Student: The target is large ribosomal subunit protein bL27 from Mycoplasma pneumoniae: ASKKGVGSTKNGRDSHAKRLGAKKADGQMIRTGQIIYRQRGTRVYPGVNVGLGSDDTLFALSDGLVKYQKFGPKQGKTRVSVVKHKLDA

The starting antibody Fv, with heavy (HC) and light (LC) chains each numbered sequentially, is: VH: EVQLVQSGAEVKKPGASVKVSCKASGYTFTDSVMHWVRQAPGQGLEWIGGIILINGNTKYRRKFQGRVTMTADTSTSTVYMELSSLRSEDTAVYYCTRSDVYKGTSYFAYWGQGTLVTVSS VL: DVQVTQSPSSLSASVGDRVTITCRSSQSLSEDNVFNGLSWYLHKPGKAPQLLIYGVSKRASGVPDRFSGSGSGTDFTLTISSLQPEDFATYYCLQQTLLTGTFGQGTKVEIK

The two are predicted to dock like this:
Amino acid sequence: ASKKGVGSTKNGRDSHAKRLGAKKADGQMIRTGQIIYRQRGTRVYPGVNVGLGSDDTLFALSDGLVKYQKFGPKQGKTRVSVVKHKLDA
Amino acid sequence: EVQLVQSGAEVKKPGASVKVSCKASGYTFTDSVMHWVRQAPGQGLEWIGGIILINGNTKYRRKFQGRVTMTADTSTSTVYMELSSLRSEDTAVYYCTRSDVYKGTSYFAYWGQGTLVTVSS
Amino acid sequence: DVQVTQSPSSLSASVGDRVTITCRSSQSLSEDNVFNGLSWYLHKPGKAPQLLIYGVSKRASGVPDRFSGSGSGTDFTLTISSLQPEDFATYYCLQQTLLTGTFGQGTKVEIK
Repeated sequence: ASKKGVGSTKNGRDSHAKRLGAKKADGQMIRTGQIIYRQRGTRVYPGVNVGLGSDDTLFALSDGLVKYQKFGPKQGKTRVSVVKHKLDA
Repeated sequence: EVQLVQSGAEVKKPGASVKVSCKASGYTFTDSVMHWVRQAPGQGLEWIGGIILINGNTKYRRKFQGRVTMTADTSTSTVYMELSSLRSEDTAVYYCTRSDVYKGTSYFAYWGQGTLVTVSS
Repeated sequence: DVQVTQSPSSLSASVGDRVTITCRSSQSLSEDNVFNGLSWYLHKPGKAPQLLIYGVSKRASGVPDRFSGSGSGTDFTLTISSLQPEDFATYYCLQQTLLTGTFGQGTKVEIK
């Protein structure tokens, strides 16, 4: 039923889009090249050491810790950065 | 929209160095990684190395390690590749290329026009 | 370094033939890293390489539907369902990470 109507009903019907959102939470460790946030449009903006793909996927350009911050006028926007992990041996 | 414009052809003698530039426009320079690829006459495409533009971190194919240096100048949106101790087998067309991330994967989306480097006595 | 082995090194074919090129990588694609991608390029002398397939199986914009890609794990295939005169070229697979890339040796497709 559901299956009706809408788009494809095949096993391939699930697009990777259903995995949108944060792949790493604030404070999590991340390695270079790992995905931070999947989105459609720039709901979250790239900050320090974060790259932006043409589908607006945010990914790490450095190893470190994920940090989400509000910014911009009235702090209405969100950006995500990768900050240096300070390990005290 | 995205454009990569490389410096002009070079003729060098064995033992010299060459520095090829790649000026980028049409995107945020520091959000990406630039790669360099070459093709010698009669040979296949050969990846040389890559550079993360925001922090300058590089990785080079082992055979070029010690002879290649990649740098970026964010103020001019330009990436450089310098290859030293040139040999005749370094004669090739050198390309800069930028990765894109789209639909869960990456690929070399944008290519410069190529720079012919000729190494001859 | 990731190693990528492509076969055949060359092949002769006629217009209309179905052509299959394979690519084997020493390292599987990673699920959680967008830069572990597998893509296919067409290259003709005097021109920059042209992207045909990205993400194993997705055609780039403007690429005819006679080109298709498939595969998983370490084994990948480019298929040209009906070879056209403009398809005589050298084909390369590429496996890349964020900061690295490895091309196969290339497959030259020549007129029989």

Tutor: Every structure and effect on binding here is a computed estimate, presumably reasonable but not measured.

Student: What do LC D32->L and LC V34->I do in the first trial?

Tutor: They are predicted to be damaging. Both make CDR-L1 more hydrophobic, but neither design is placed reliably on the target, so contacts cannot explain the loss.

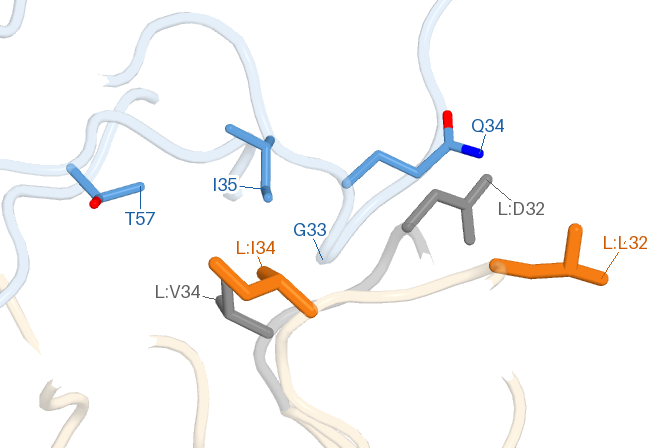
LC D32->L and LC V34->I near target G33, Q34, I35 and T57, with old side chains gray, new ones orange and target residues blue. In every panel, a dashed line is a polar contact in that particular model; the text goes by what most predictions agree on, which may be fewer bonds.

Student: What about HC D31->V with LC D32->Q?

Tutor: Predicted affinity is about the same. Removing these negative charges from CDR-H1 and CDR-L1 leaves the binding mode uncertain, and the parent sequence stays.

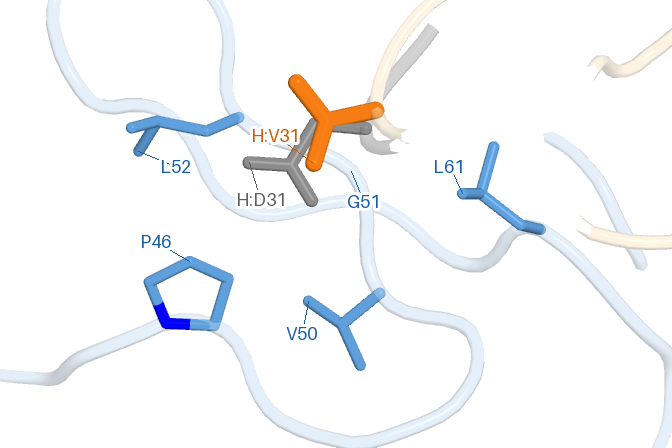
HC D31->V near target P46, V50, G51, L52 and L61.

Student: And HC D31->V with HC N55->K?

Tutor: This pair is expected to reduce affinity. CDR-H2 trades a small amide for a long, positive side chain, but without a dependable pose the cause is unclear.

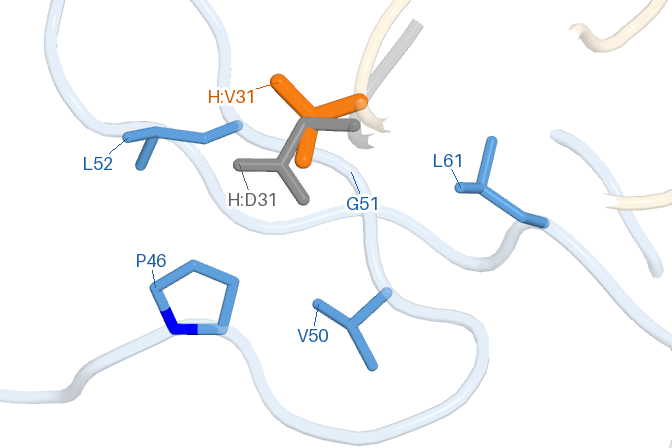
HC D31->V with target P46, V50, G51, L52 and L61.

Student: How do LC N33->Y and LC L98->Y fare?

Tutor: They are predicted to be tolerated, without benefit. Aromatic rings in CDR-L1 and CDR-L3 do not settle the antibody's position, so the starting design remains the parent sequence.

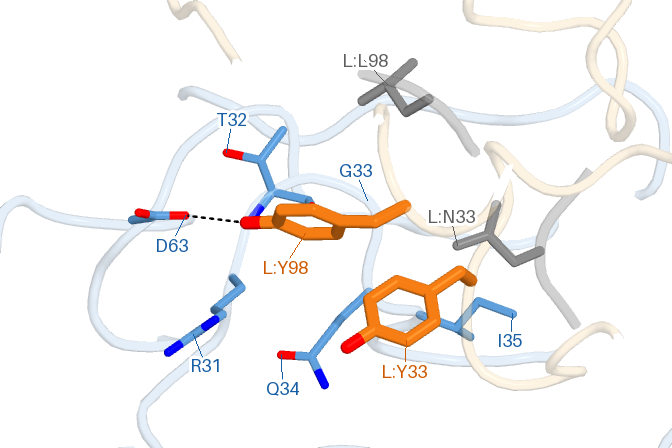
LC N33->Y and LC L98->Y near target R31 to I35 and D63, with the old binder overlaid on the new pose.

Student: What happens with HC D31->N and HC G104->K?

Tutor: Predicted affinity increases, and both replacements enter the parent sequence. A credible pose now appears, in which HC K104 of CDR-H3 grazes target S54 and D55, while HC N31 makes no consistent contact. A lysine near an aspartate plausibly helps, though this trial cannot divide the credit.

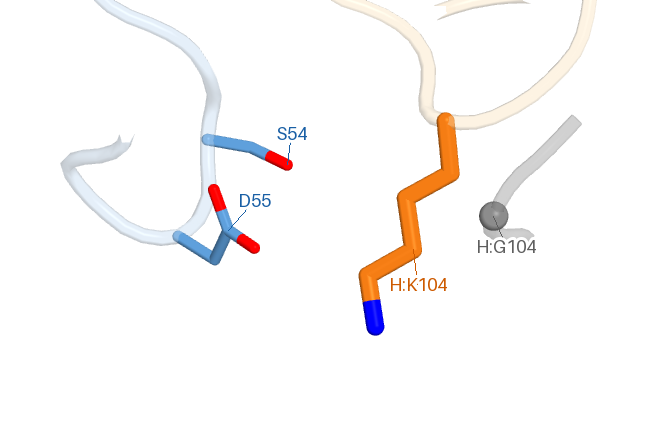
HC G104->K beside target S54 and D55, with the old binder overlaid on the new pose.

Student: What does HC K104->N do?

Tutor: That variant is predicted to bind more weakly, so lysine stays. The asparagine hydrogen-bonds to target R38 instead of brushing S54 and D55, and the antibody shifts. New backbone bonds form, but HC N57 loses its bond to target T32, and LC D32 and LC V34 lose their backbone pairing with target I35 and G33. The lysine may help hold the wider arrangement in place.

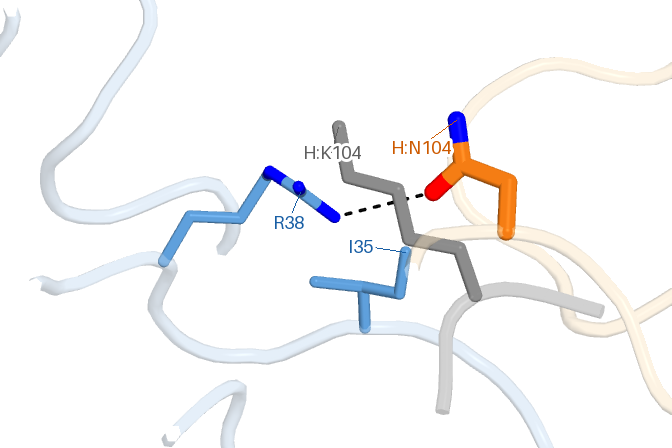
HC K104->N near target I35 and R38, with the old binder overlaid on the new pose.

Student: And HC N57->D together with LC N33->D?

Tutor: Predicted affinity decreases. In CDR-H2, HC N57 hydrogen-bonds to target T32 and the backbone of L61; aspartate gives up these bonds for a salt bridge to target K84. LC position 33 makes only glancing contact either way. Aspartate lacks the amide's hydrogen-bond donor, which may explain the loss, although either replacement could contribute.

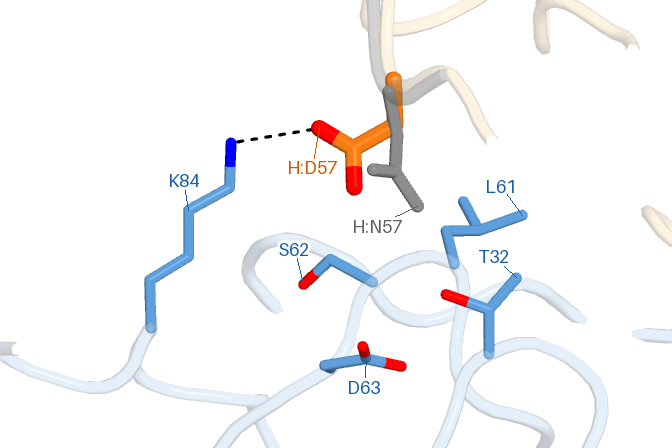
HC N57->D among target T32, L61, S62, D63 and K84.

Student: How does HC Y102->L compare with the parent sequence?

Tutor: It is predicted to be tolerated, but is not carried forward. The CDR-H3 tyrosine rests against target L52, whereas leucine hydrogen-bonds through its backbone to target S54. Such bonding needs no ring, which suggests the aromatic side chain is dispensable.

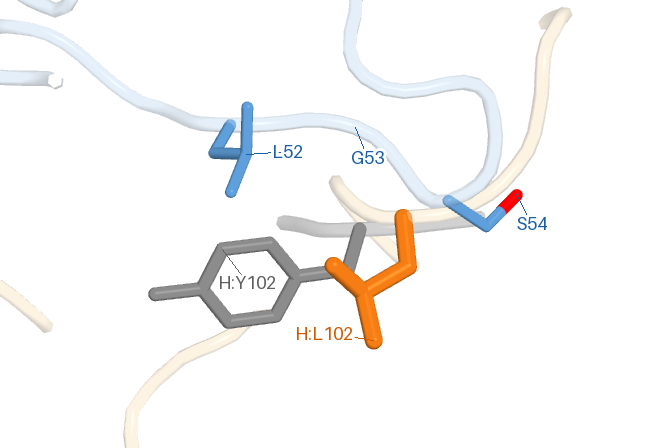
HC Y102->L beside target L52, G53 and S54.

Student: What about HC Y102->D with LC D32->W?

Tutor: Expected affinity hardly changes, and neither is kept. The aspartate lies against target G53 and also bonds to S54 through its backbone. The tryptophan adds contact with target K23 while preserving the backbone bond to target I35. Main-chain bonding may be why both sites accept such different chemistry.

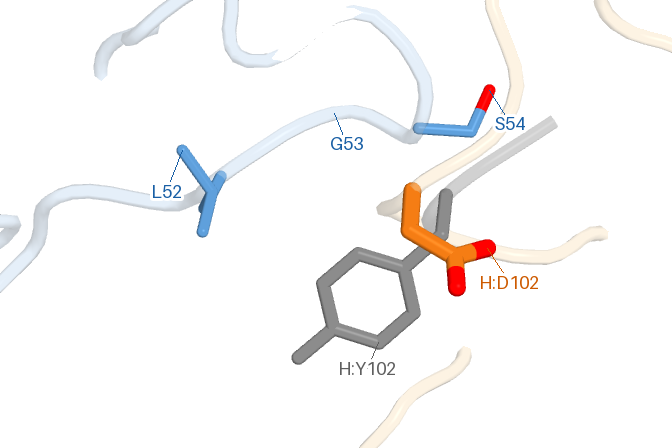
HC Y102->D beside target L52, G53 and S54.

Student: What comes of HC L53->I and LC T97->G?

Tutor: They are predicted to be advantageous and join the parent sequence. Neither position, in CDR-H2 and CDR-L3 respectively, touches the target consistently before or after. The backbone of HC Y102 gains a hydrogen bond to target S54, so an indirect effect on loop shape is possible, but the contacts do not identify its source.

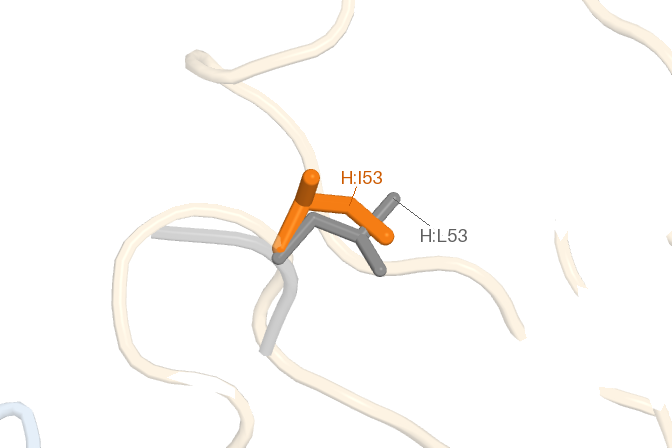
HC L53->I, with no target residue close enough to be drawn.

Student: And HC K59->N?

Tutor: It is expected to enhance affinity slightly, and is kept. This CDR-H2 lysine forms a salt bridge with target D63, while asparagine has no lasting contact. Meanwhile HC V101 settles against target F59 and HC K104 against target G53, albeit near the similarly charged R38. Closer CDR-H3 packing may just outweigh the lost bridge.

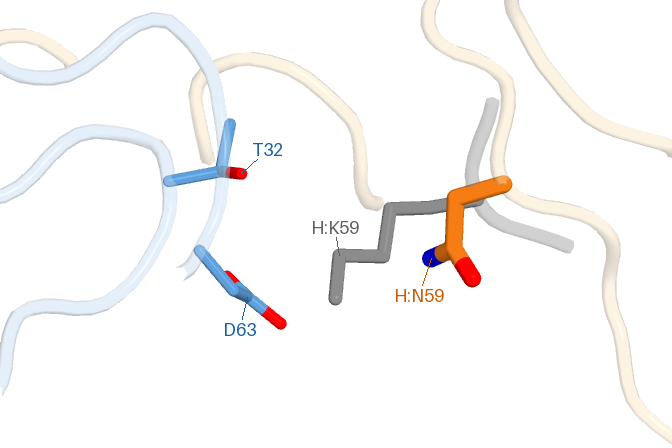
HC K59->N near target T32 and D63.

Student: What is the effect of HC N55->Y?

Tutor: Predicted affinity falls sharply. The asparagine hydrogen-bonds to target N49 and the backbone of L61, whereas tyrosine merely leans on L61. Nearby, HC I52 loses contact with target L61 and HC N57 loses its bond to target T32. The ring seems too bulky for this close polar fit.

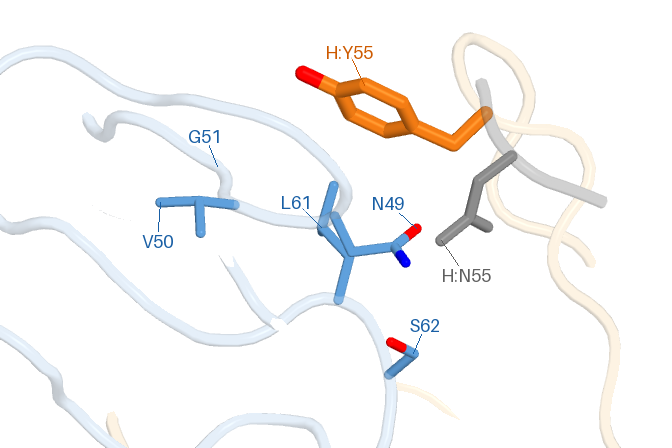
HC N55->Y among target N49, V50, G51, L61 and S62.

Student: How about LC E31->W?

Tutor: This variant is predicted to bind far more weakly. The CDR-L1 glutamate only skims target I35, while tryptophan reaches target H16 and K23 and hydrogen-bonds to H16 and, through its backbone, R38. However, HC V101 and HC K104 lose their packing on target F59 and G53. The new contacts may come at the expense of CDR-H3, though that does not fully explain so large a drop.

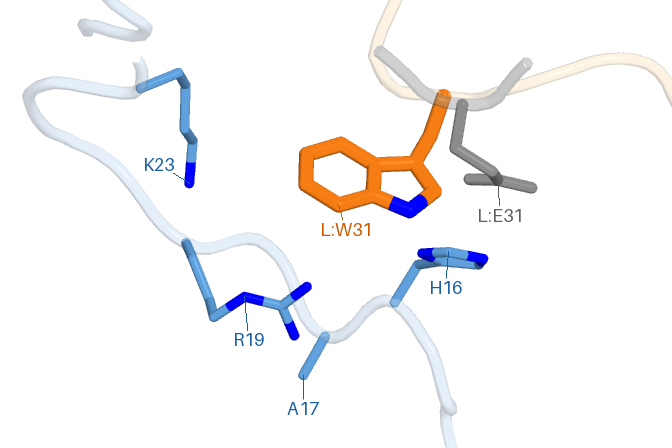
LC E31->W near target H16, A17, R19 and K23.

Student: What do HC N55->Q and HC N57->E do together?

Tutor: They are predicted to be severely damaging. The asparagines bond to target N49, T32 and the L61 backbone; with the replacements, no reliable pose remains. Each side chain grows by a methylene and one gains a charge, so precise reach, neutrality or both probably matter here.

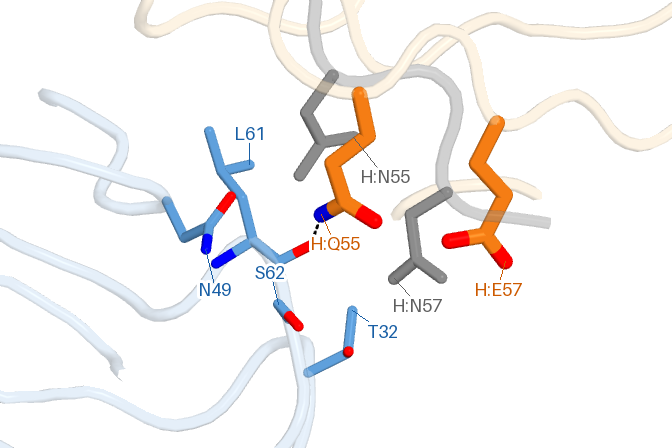
HC N55->Q and HC N57->E with target T32, N49, L61 and S62.

Student: And LC K58->N?

Tutor: It is expected to reduce affinity. Neither residue at this CDR-L2 position makes steady contact with the target. LC E31 gains a bond to target H16, while HC V101 and HC K104 come away from target F59 and G53. How the replacement causes this is unclear.

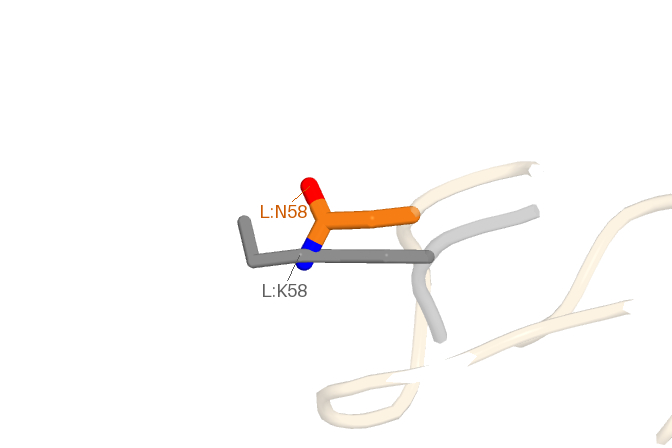
LC K58->N, with no target residue near enough to show.

Student: How do HC Y102->F and HC K104->G fare?

Tutor: Predicted affinity decreases. The phenylalanine still bonds through its backbone to target S54 and contacts F59. Glycine, however, forfeits the lysine's salt bridge to target D55 and its packing against G53 and F59, and LC V34 loses its hold on target G33 and F59. Given the earlier single replacements at these positions, losing lysine is the likelier cause.

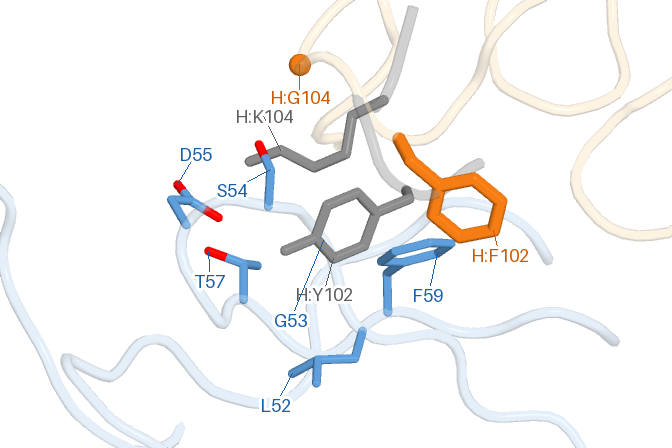
HC Y102->F and HC K104->G near target L52 to D55, T57 and F59.

Student: What about HC Y102->S with LC N33->Y?

Tutor: The pair is predicted to bind about as tightly as the parent sequence, which stays. Serine retains backbone bonding to target S54, and the new tyrosine extends the asparagine's contact with target G33 to Q34. Some CDR-H3 packing is lost, perhaps offset by the added CDR-L1 contact.

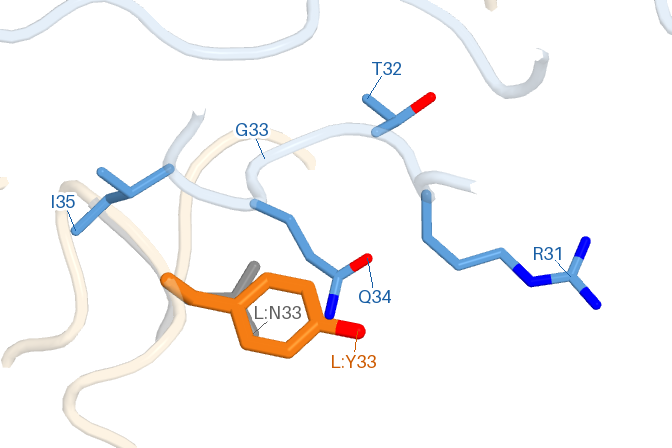
LC N33->Y beside target R31, T32, G33, Q34 and I35.

Student: Which design is best overall?

Tutor: It carries HC D31->N, HC L53->I, HC K59->N, HC G104->K and LC T97->G. It is predicted to bind far more tightly than the start, with moderate confidence in the modelled interface: VH: EVQLVQSGAEVKKPGASVKVSCKASGYTFTNSVMHWVRQAPGQGLEWIGGIIIINGNTNYRRKFQGRVTMTADTSTSTVYMELSSLRSEDTAVYYCTRSDVYKKTSYFAYWGQGTLVTVSS VL: DVQVTQSPSSLSASVGDRVTITCRSSQSLSEDNVFNGLSWYLHKPGKAPQLLIYGVSKRASGVPDRFSGSGSGTDFTLTISSLQPEDFATYYCLQQGLLTGTFGQGTKVEIK

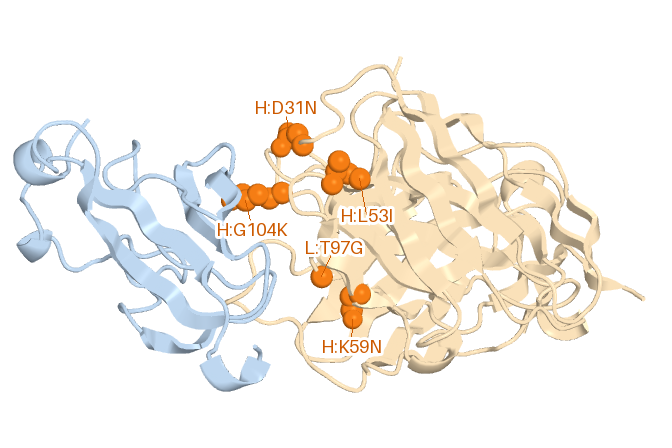
The whole final complex, with the target pale blue, the binder pale orange and side chains that differ from the start as orange spheres.

Student: So what does this target want from a binder?

Tutor: The predictions favor short, neutral amides at HC 55 and 57, bonding to target N49, T32 and the L61 backbone, with hydrophobic HC I52 against L61. They favor lysine at HC 104, whose chain lies along target G53 and F59 while its charge meets D55.

Nonpolar HC V101, LC V34 and LC F35 gather around target F59, and LC L98 and LC L99 cover target T32, though none is tested alone. Backbone bonds join HC 102 to target S54, and LC 32 and 34 to target I35 and G33; HC 102 in particular accepts varied side chains.

The predictions argue against enlarging or charging HC N55 and HC N57, shortening HC K104, placing tryptophan at LC 31 or putting asparagine at LC 58. Added contacts seem to help little when they displace those already holding the loops on the target.